Tuning a minibinder against a DUF3617 family protein

The target is a DUF3617 family protein from Pseudomonadota, possibly a single domain of it. The binding site lies mostly on beta strands, where glycines sit among hydrophobic and polar side chains, with a few charged residues nearby.

Target sequence: MQVRNVVRAMIAGLAATGGLAAAAPAGAPTLAALARIEPGEWQFKALDSDAPPRSICIADARPLIQFGHGNAQCQHKVLVDDANVARVTYVCPGTGHGQTSVKVATQRNFNLETQGILSGAPFDEQYEARRVGDCAAGVARLK

Starting minibinder, 79 residues: DEFYKGFDLDDPFDFALVHFLYAIKRGDKDDIKMVMKLSKRMGLSKEELEEIFEYIQELFKEEPDSEALKFAIELFKSN

Co-folded model of the target and the binder:
């Protein structure tokens, strides 16, 4: 594979790959699986942690694709757009990059898997999210 | 620090390689352990991981005593 030839080749330059010229997309992409996620209060349980679930209020599920990067301006590339699965690679110049997979089991249950680099530090996070109802007052909103 | 430039982040091999570079450069052993678990979950074979570490060792040949690199190699061999 051409990627593996990097181990034996002295290629370090950035070819104009990634298509970073130009117009940032007018917001996060619309993906079929994300459209199935009901607005409301969701409890996120980290799968590799004893931490209790935390509540997040979801009105728009699209920010899930760069979960943890907040309102950073990122370029997105859709790898999977399926009725049950959304997978996106993203690059946020100056702050990081990553890949997120959202696997929607039901309109009230999804798994989120996200890994990447944030401010030079690697992360790898996995959540199960369950909808618990309408958003309570004071619950942080998904951004 | 533009390690990800020139790599195809859509490719599991390149994604893992870039993550190892960031973890090793930071020198944080917990990050290195996390990236090792991530690379296996992404489906990289032992042969692909060997190729990644061969590349990283070439990049670090000017730093022959990197403790982080030595730790990462030992972790790989113990798995």
């Amino acid at each position: 594979m051409q990627v593996r030839n990097v181990v034996r080749a002295m290629i370090a330059g950035l070819a104009a790959t990634g298509g970073l010229a130009a117009a940032a997309p007018a917001g996060a992409p619309t993906l079929a699986a994300l459209a199935r996620i009901e607005p409301g209060e969701w409890q996120f349980k980290a799968l590799d942690s004893d931490a209790p679930p935390r509540s997040i209020c979801i009105a728009d599920a699209r920010p899930l694709i760069q979960f943890g990067h907040g309102n950073a301006q990122c370029q997105h590339k859709v790898l999977v757009d399926d009725a049950n699965v959304a997978r996106v690679t993203y690059v946020c110049p100056g702050t990081g990059h990553g890949q997120t997979s959202v696997k929607v089991a039901t309109q009230r249950n999804f798994n989120l898997e996200t890994q990447g680099i944030l401010s030079g530090a690697p992360f790898d996070e996995q959540y199960e999210a369950r909808r618990v109802g309408d958003c309570a007052a004071g619950v942080a909103r998904l951004k | 620090d533009e390690f990800y430039k020139g790599f195809d982040l859509d490719d599991p091999f390149d994604f893992a390689l870039v993550h190892f570079l960031y973890a090793i450069k930071r020198g944080d052993k917990d990050d290195i352990k996390m990236v090792m678990k991530l690379s296996k979950r992404m489906g990289l074979s032992k042969e692909e991981l060997e190729e990644i570490f061969e590349y990283i060792q070439e990049l670090f040949k000017e730093e022959p005593d990197s403790e982080a690199l030595k730790f990462a190699i030992e972790l790989f061999k113990s798995n």

The binder sets an N-terminal loop against target Lys77, Val91 and His97, its first helix across target Gly98 and Gly116, and its second helix along target Pro122 to Asp124. Every structure and binding effect described here comes from computational prediction rather than measurement. Each variant is built on the running best and compared with it.

The first variant combines H19F and F60Y. Binder His19, in the first helix, hydrogen bonds to the backbone of target Gly116 and rests on Gly116 and Ile117, while Phe60, in the third helix, has no lasting target contact. Predicted binding is stronger, and both changes are kept. Phe19 gives up the hydrogen bond but covers target Gln115, Gly116 and Ile117; elsewhere, binder Glu48 loses its salt bridge to target Arg4. A nonpolar ring probably suits the flat surface over a glycine, though its effect cannot be separated from F60Y.

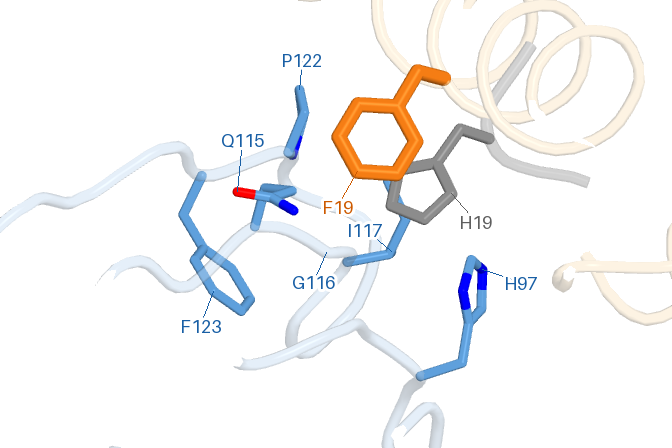
H19F near target Gln115, Gly116 and Ile117, with the old side chain gray, the new one orange and target residues blue. Here and below, any dashes link polar atoms that lie close in one sampled model; the text counts only contacts that most of the models share.

Next come F15Y and R26Q, both in the first helix. Phe15 lies on target Gly98, Gln99 and Gln115, and Arg26 on target Ala121. The pair is predicted to be very damaging, and the binder can no longer be placed reliably. There may be no room for the added hydroxyl, or glutamine may be too short to replace arginine.

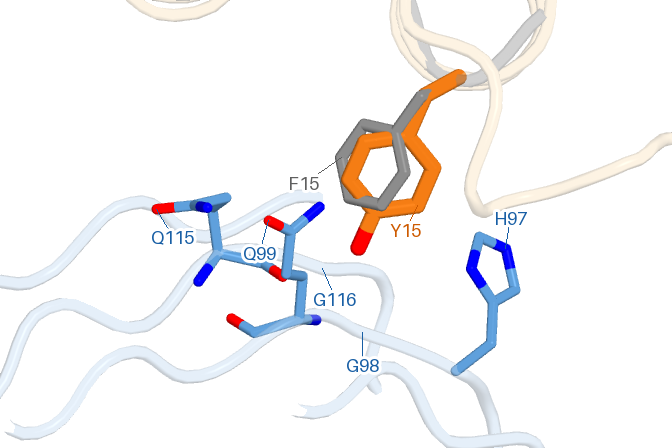
F15Y with target Gly98, Gln99 and Gln115.

F7S and V18K alter a loop phenylalanine with no regular partner and a first-helix valine that grazes target His97. The predicted effect is negative. Lys18 settles against that histidine, Ser7 stays unengaged, and the binder shifts. Bringing a charge into the interface may cost more than the closer contact returns.

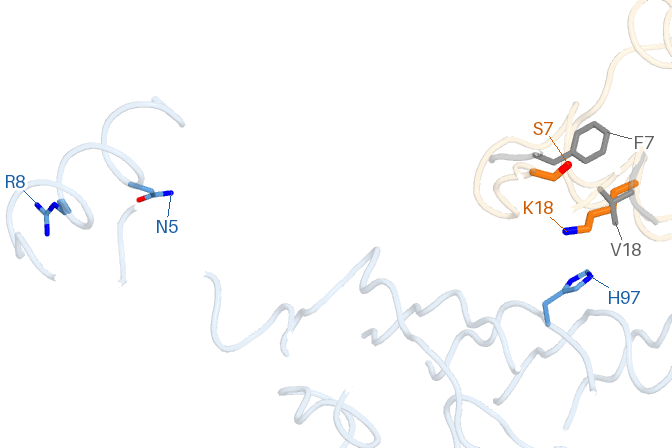
V18K and F7S with target Asn5, Arg8 and His97.

Another variant pairs F7I, at the same loop position, with R26Q, replacing the arginine that leans on target Ala121. Predicted binding is much weaker, with no dependable docking arrangement. R26Q has now appeared in two large losses, which suggests the arginine matters without proving it.

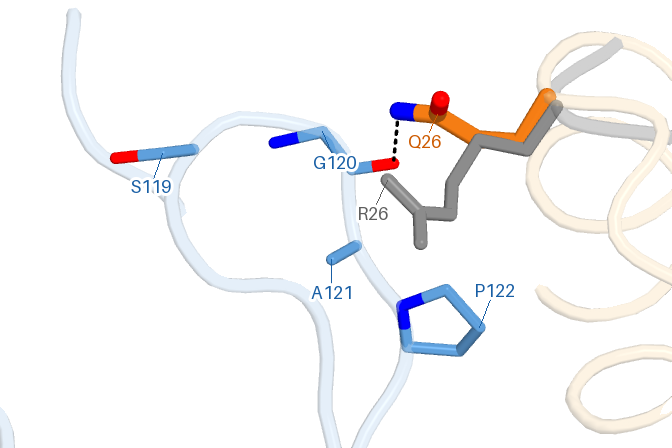
R26Q beside target Gly120, Ala121 and Pro122.

D10S and D11W replace neighboring loop aspartates. Asp10 forms a salt bridge with target Lys77, hydrogen bonds to Thr89 and touches Leu79, while Asp11 pairs with target Arg4. The changes are predicted to be tolerated, with no real gain, and are not kept. Ser10 hydrogen bonds to target Lys77 and still touches Leu79, whereas Trp11 finds no steady partner. A small polar side chain seems able to do much of Asp10's job.

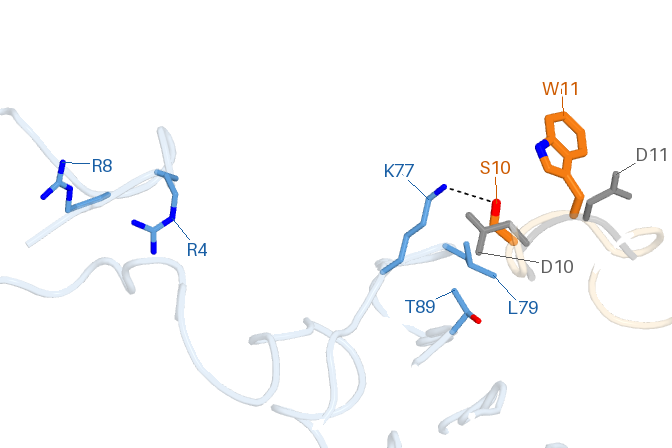
D10S and D11W with target Arg4, Lys77, Leu79 and Thr89.

L9S changes the loop leucine on target His97, and M34W the second-helix methionine spanning target Pro122, Phe123 and Asp124. Together they are predicted to destabilize the complex greatly, leaving its geometry uncertain. Serine offers little nonpolar surface, and a rigid indole may not fit where flexible methionine did.

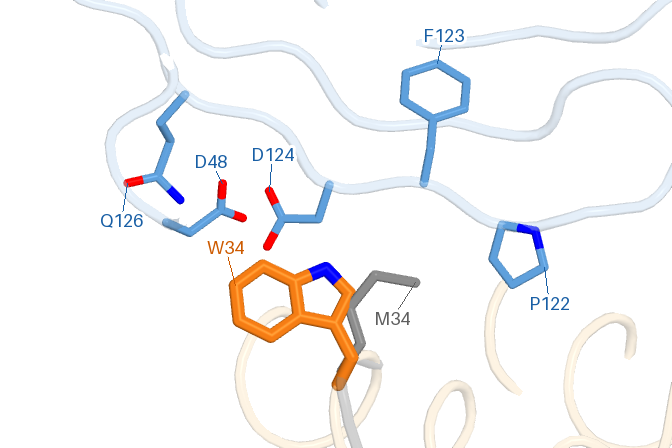
M34W against target Pro122, Phe123 and Asp124.

G6S comes with Y22Q. Loop residue Gly6 only brushes target Arg8, while Tyr22, in the first helix, covers target Ile117 and Gly120. The predicted effect is strongly negative. Gln22 keeps both contacts and adds a hydrogen bond to the Gly120 backbone, and Ser6 skims target Ile11 and Ala12. Binder Glu48 regains target Arg4, while Val35 leaves target Pro122. Perhaps a hydrogen bond cannot replace a broad aromatic face, or the loop needs glycine's flexibility.

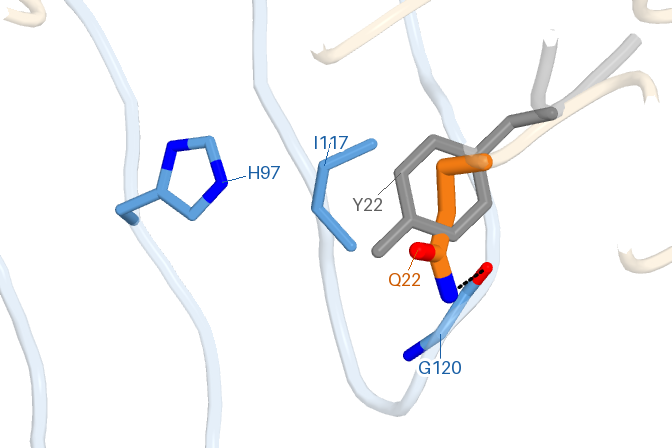
Y22Q with target His97, Ile117 and Gly120.

F7Y and V35W modify the unengaged loop phenylalanine and a second-helix valine that touches target Pro122. Predicted binding is much stronger, and this becomes the running best. Neither new side chain holds a steady target contact. However, binder Phe19 trades target Gln115 and Ile117 for Phe123, and Arg26 gains target Pro122. The larger residues may repack the binder and adjust how its first helix meets the target, but direct contacts do not explain the gain, and neither change can be credited alone.

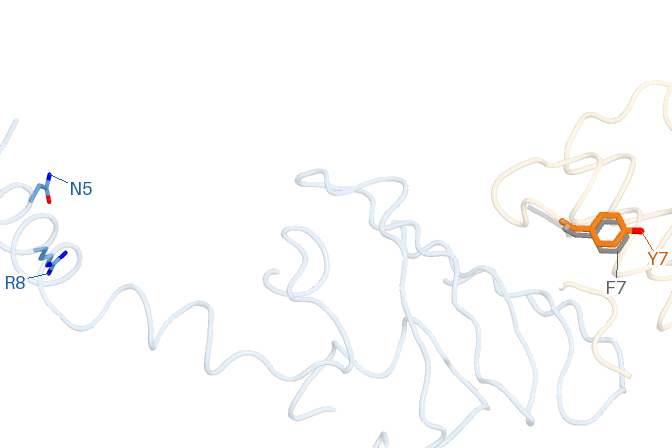
F7Y near target Asn5 and Arg8.

On this background, D10S again replaces the aspartate on target Lys77, Leu79 and Thr89, now alongside E63N, at a loop position without a target partner. Predicted binding is essentially unchanged, so the running best stands. Ser10 again hydrogen bonds to target Lys77 and touches Leu79. The binder shifts and its Asp8 forms a salt bridge with that lysine, which may compensate for the missing charge.

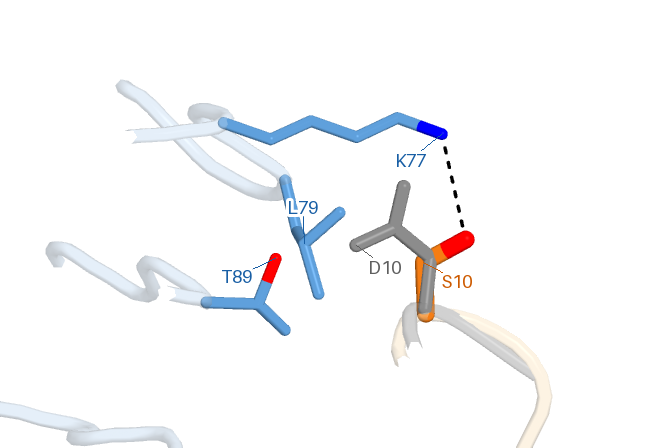
D10S with target Lys77, Leu79 and Thr89.

E2D shortens a loop glutamate that hydrogen bonds to the backbone of target Gly94, and S39M enlarges a second-helix serine with no consistent target contact. This variant is predicted to be highly damaging, and no clear binding mode emerges. Aspartate might fall short of the backbone, or methionine might crowd the binder's own helices.

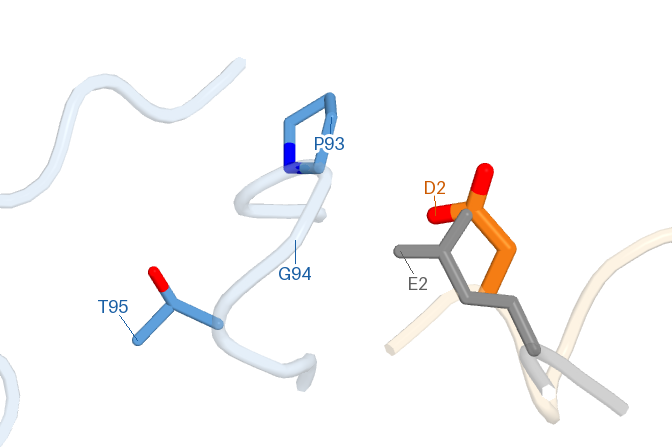
E2D near target Pro93, Gly94 and Thr95.

F15Y returns with R41H, changing the ring on target Gly98, Gln99 and Gln115 and the second-helix arginine paired with target Asp124. Predicted binding is far weaker, and the binder's position is unresolved. Histidine, short and mostly neutral, is unlikely to maintain the salt bridge, and a second large loss adds suspicion against Tyr15.

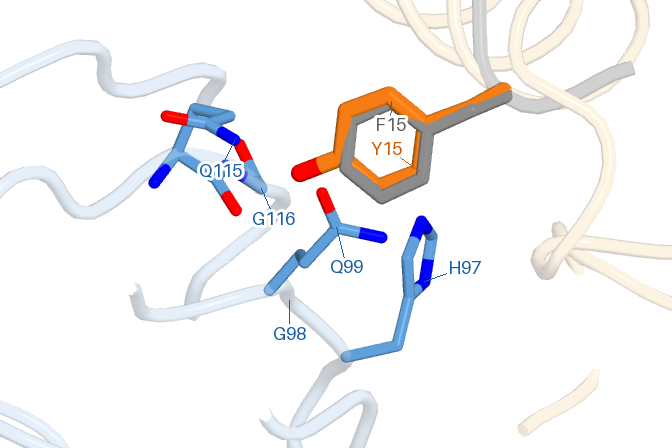
F15Y among target Gly98, Gln99, Gln115 and Gly116.

In the loop, Y4N replaces the tyrosine on target Val91 and His97, while D10S replaces the partner of target Lys77. The predicted effect is sharply negative, with no trustworthy model of the complex. Since D10S appeared in two neutral variants, losing the Tyr4 ring is the likelier cause.

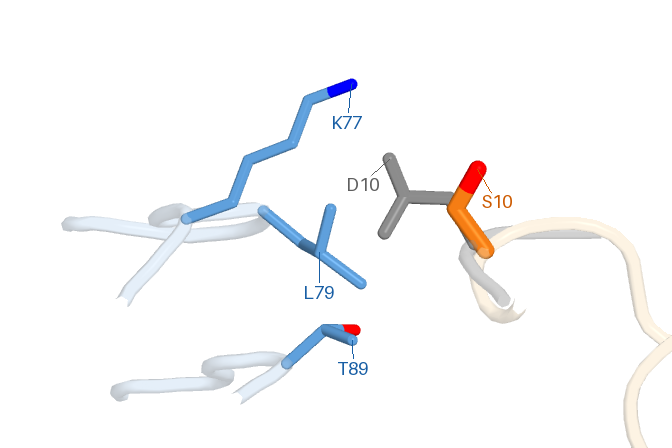
D10S beside target Lys77, Leu79 and Thr89.

Y22T and D31W change the tyrosine over target Ile117 and Gly120 and a second-helix aspartate touching target Pro122. They are predicted to destabilize the complex severely, and the new contacts cannot be read with confidence. Threonine covers less surface and favors helices less, while tryptophan may be too bulky beside the proline.

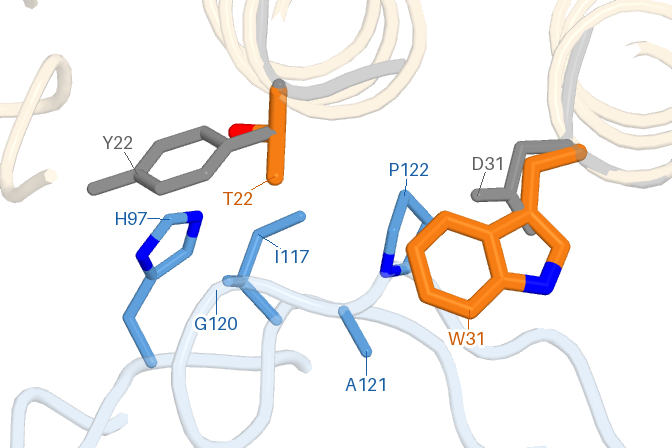
Y22T and D31W with target Ile117, Gly120 and Pro122.

F15L and D31E swap the ring over target Gly98 for a branched chain and lengthen the acid beside target Pro122. Predicted binding is much weaker, without a well-defined placement. All variants replacing Phe15 have fared badly, suggesting that this patch prefers a flat, unsubstituted ring, although Glu31 could contribute.

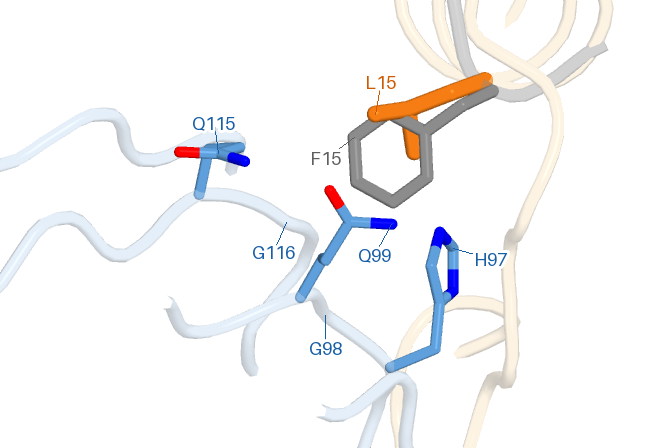
F15L with target Gly98, Gln99 and Gln115.

Y22Q is then paired with D31A, again altering the residues on target Ile117 and Gly120 and on Pro122. The combination is predicted to be very damaging. Gln22 touches all three and hydrogen bonds to the Gly120 backbone, and Ala31 still meets the proline. Binder Phe15 gains target His97 and Gly116, and Arg26 gains target Gly120, but both Arg26 and Met34 lose target Pro122. The added contacts apparently cannot make up for the missing ring or the altered packing around the proline.

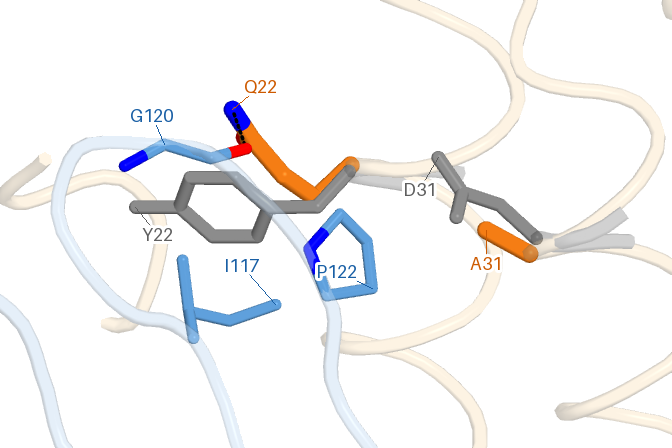
Y22Q and D31A with target Ile117, Gly120 and Pro122.

Y4E and L9F alter two loop residues that share target His97, with Tyr4 also reaching target Val91. The predicted effect is heavily negative, and the binder finds no convincing seat. As with Y4N, a polar replacement probably sacrifices useful ring packing, though Phe9 could also crowd the site.

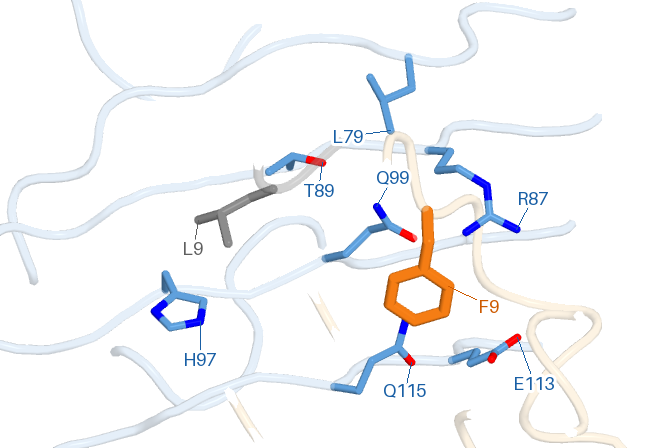
L9F near target Leu79, Thr89, His97 and Gln99.

E2H replaces the glutamate bonded to target Gly94, and A23I enlarges a first-helix alanine just within reach of target Pro122. Predicted binding is weaker. Ile23 now presses on the proline, but His2 has no lasting contact. The extra packing may not repay the lost hydrogen bond.

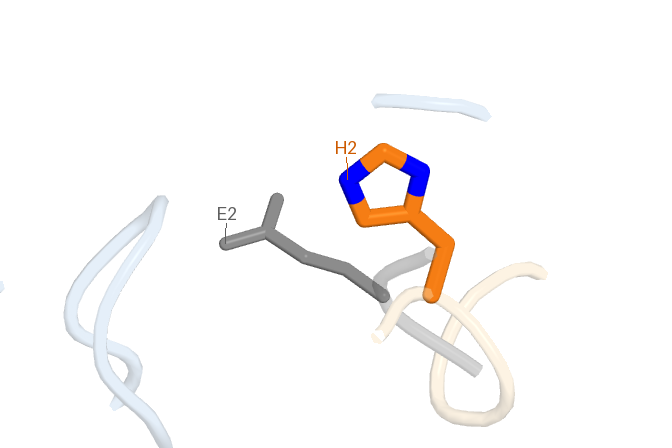
E2H, with no target residue close enough to be drawn.

D31R and M34F change the second-helix aspartate on target Pro122 and the methionine along target Pro122, Phe123 and Asp124. They are predicted to destabilize the complex greatly, leaving the bound arrangement in doubt. Like tryptophan, phenylalanine may be too rigid at position 34, and the longer, oppositely charged Arg31 may add to the problem.

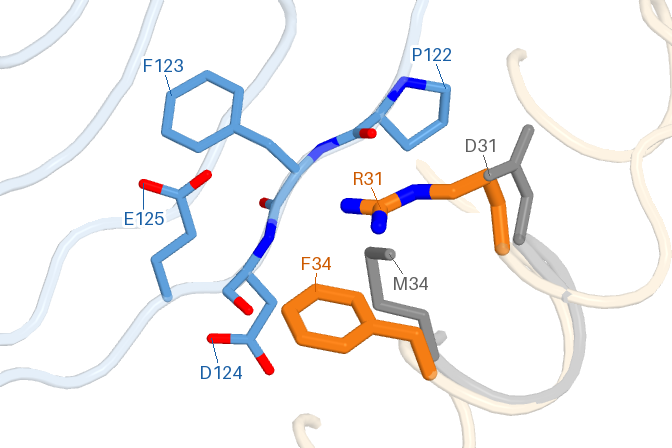
M34F and D31R with target Pro122, Phe123 and Asp124.

The best design overall carries F7Y, H19F, V35W and F60Y. Its predicted binding is much stronger than that of the start, and its interface is modelled with confidence.

Final sequence: DEFYKGYDLDDPFDFALVFFLYAIKRGDKDDIKMWMKLSKRMGLSKEELEEIFEYIQELYKEEPDSEALKFAIELFKSN

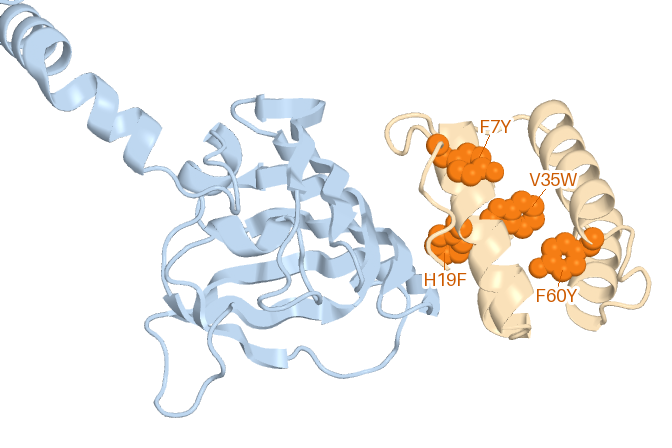
The final complex, with the target pale blue, the binder pale orange and side chains that differ from the start as orange spheres.

For this target, the predictions favor aromatic rings laid across the strands: binder Tyr4 on target Val91 and His97, Phe15 over target Gly98, Phe19 on target Gly116, Pro122 and Phe123, and Tyr22 on target Ile117 and Gly120. They also favor keeping Leu9 on target His97 and surrounding target Pro122 with long Arg26, short Asp31 and flexible Met34. Tyr7 and Trp35 are favored as a pair, apparently for indirect reasons.

Among polar contacts, the predictions support retaining binder Glu2 on the target Gly94 backbone and Arg41 on target Asp124, while position 10 accepts aspartate or serine beside target Lys77. They argue against polar replacements for the rings at 4 and 22, tyrosine or leucine at 15, lysine at 18, glutamine at 26 and aromatics at 34. Because every variant carries two changes, these preferences are inferences, firmest where several variants agree.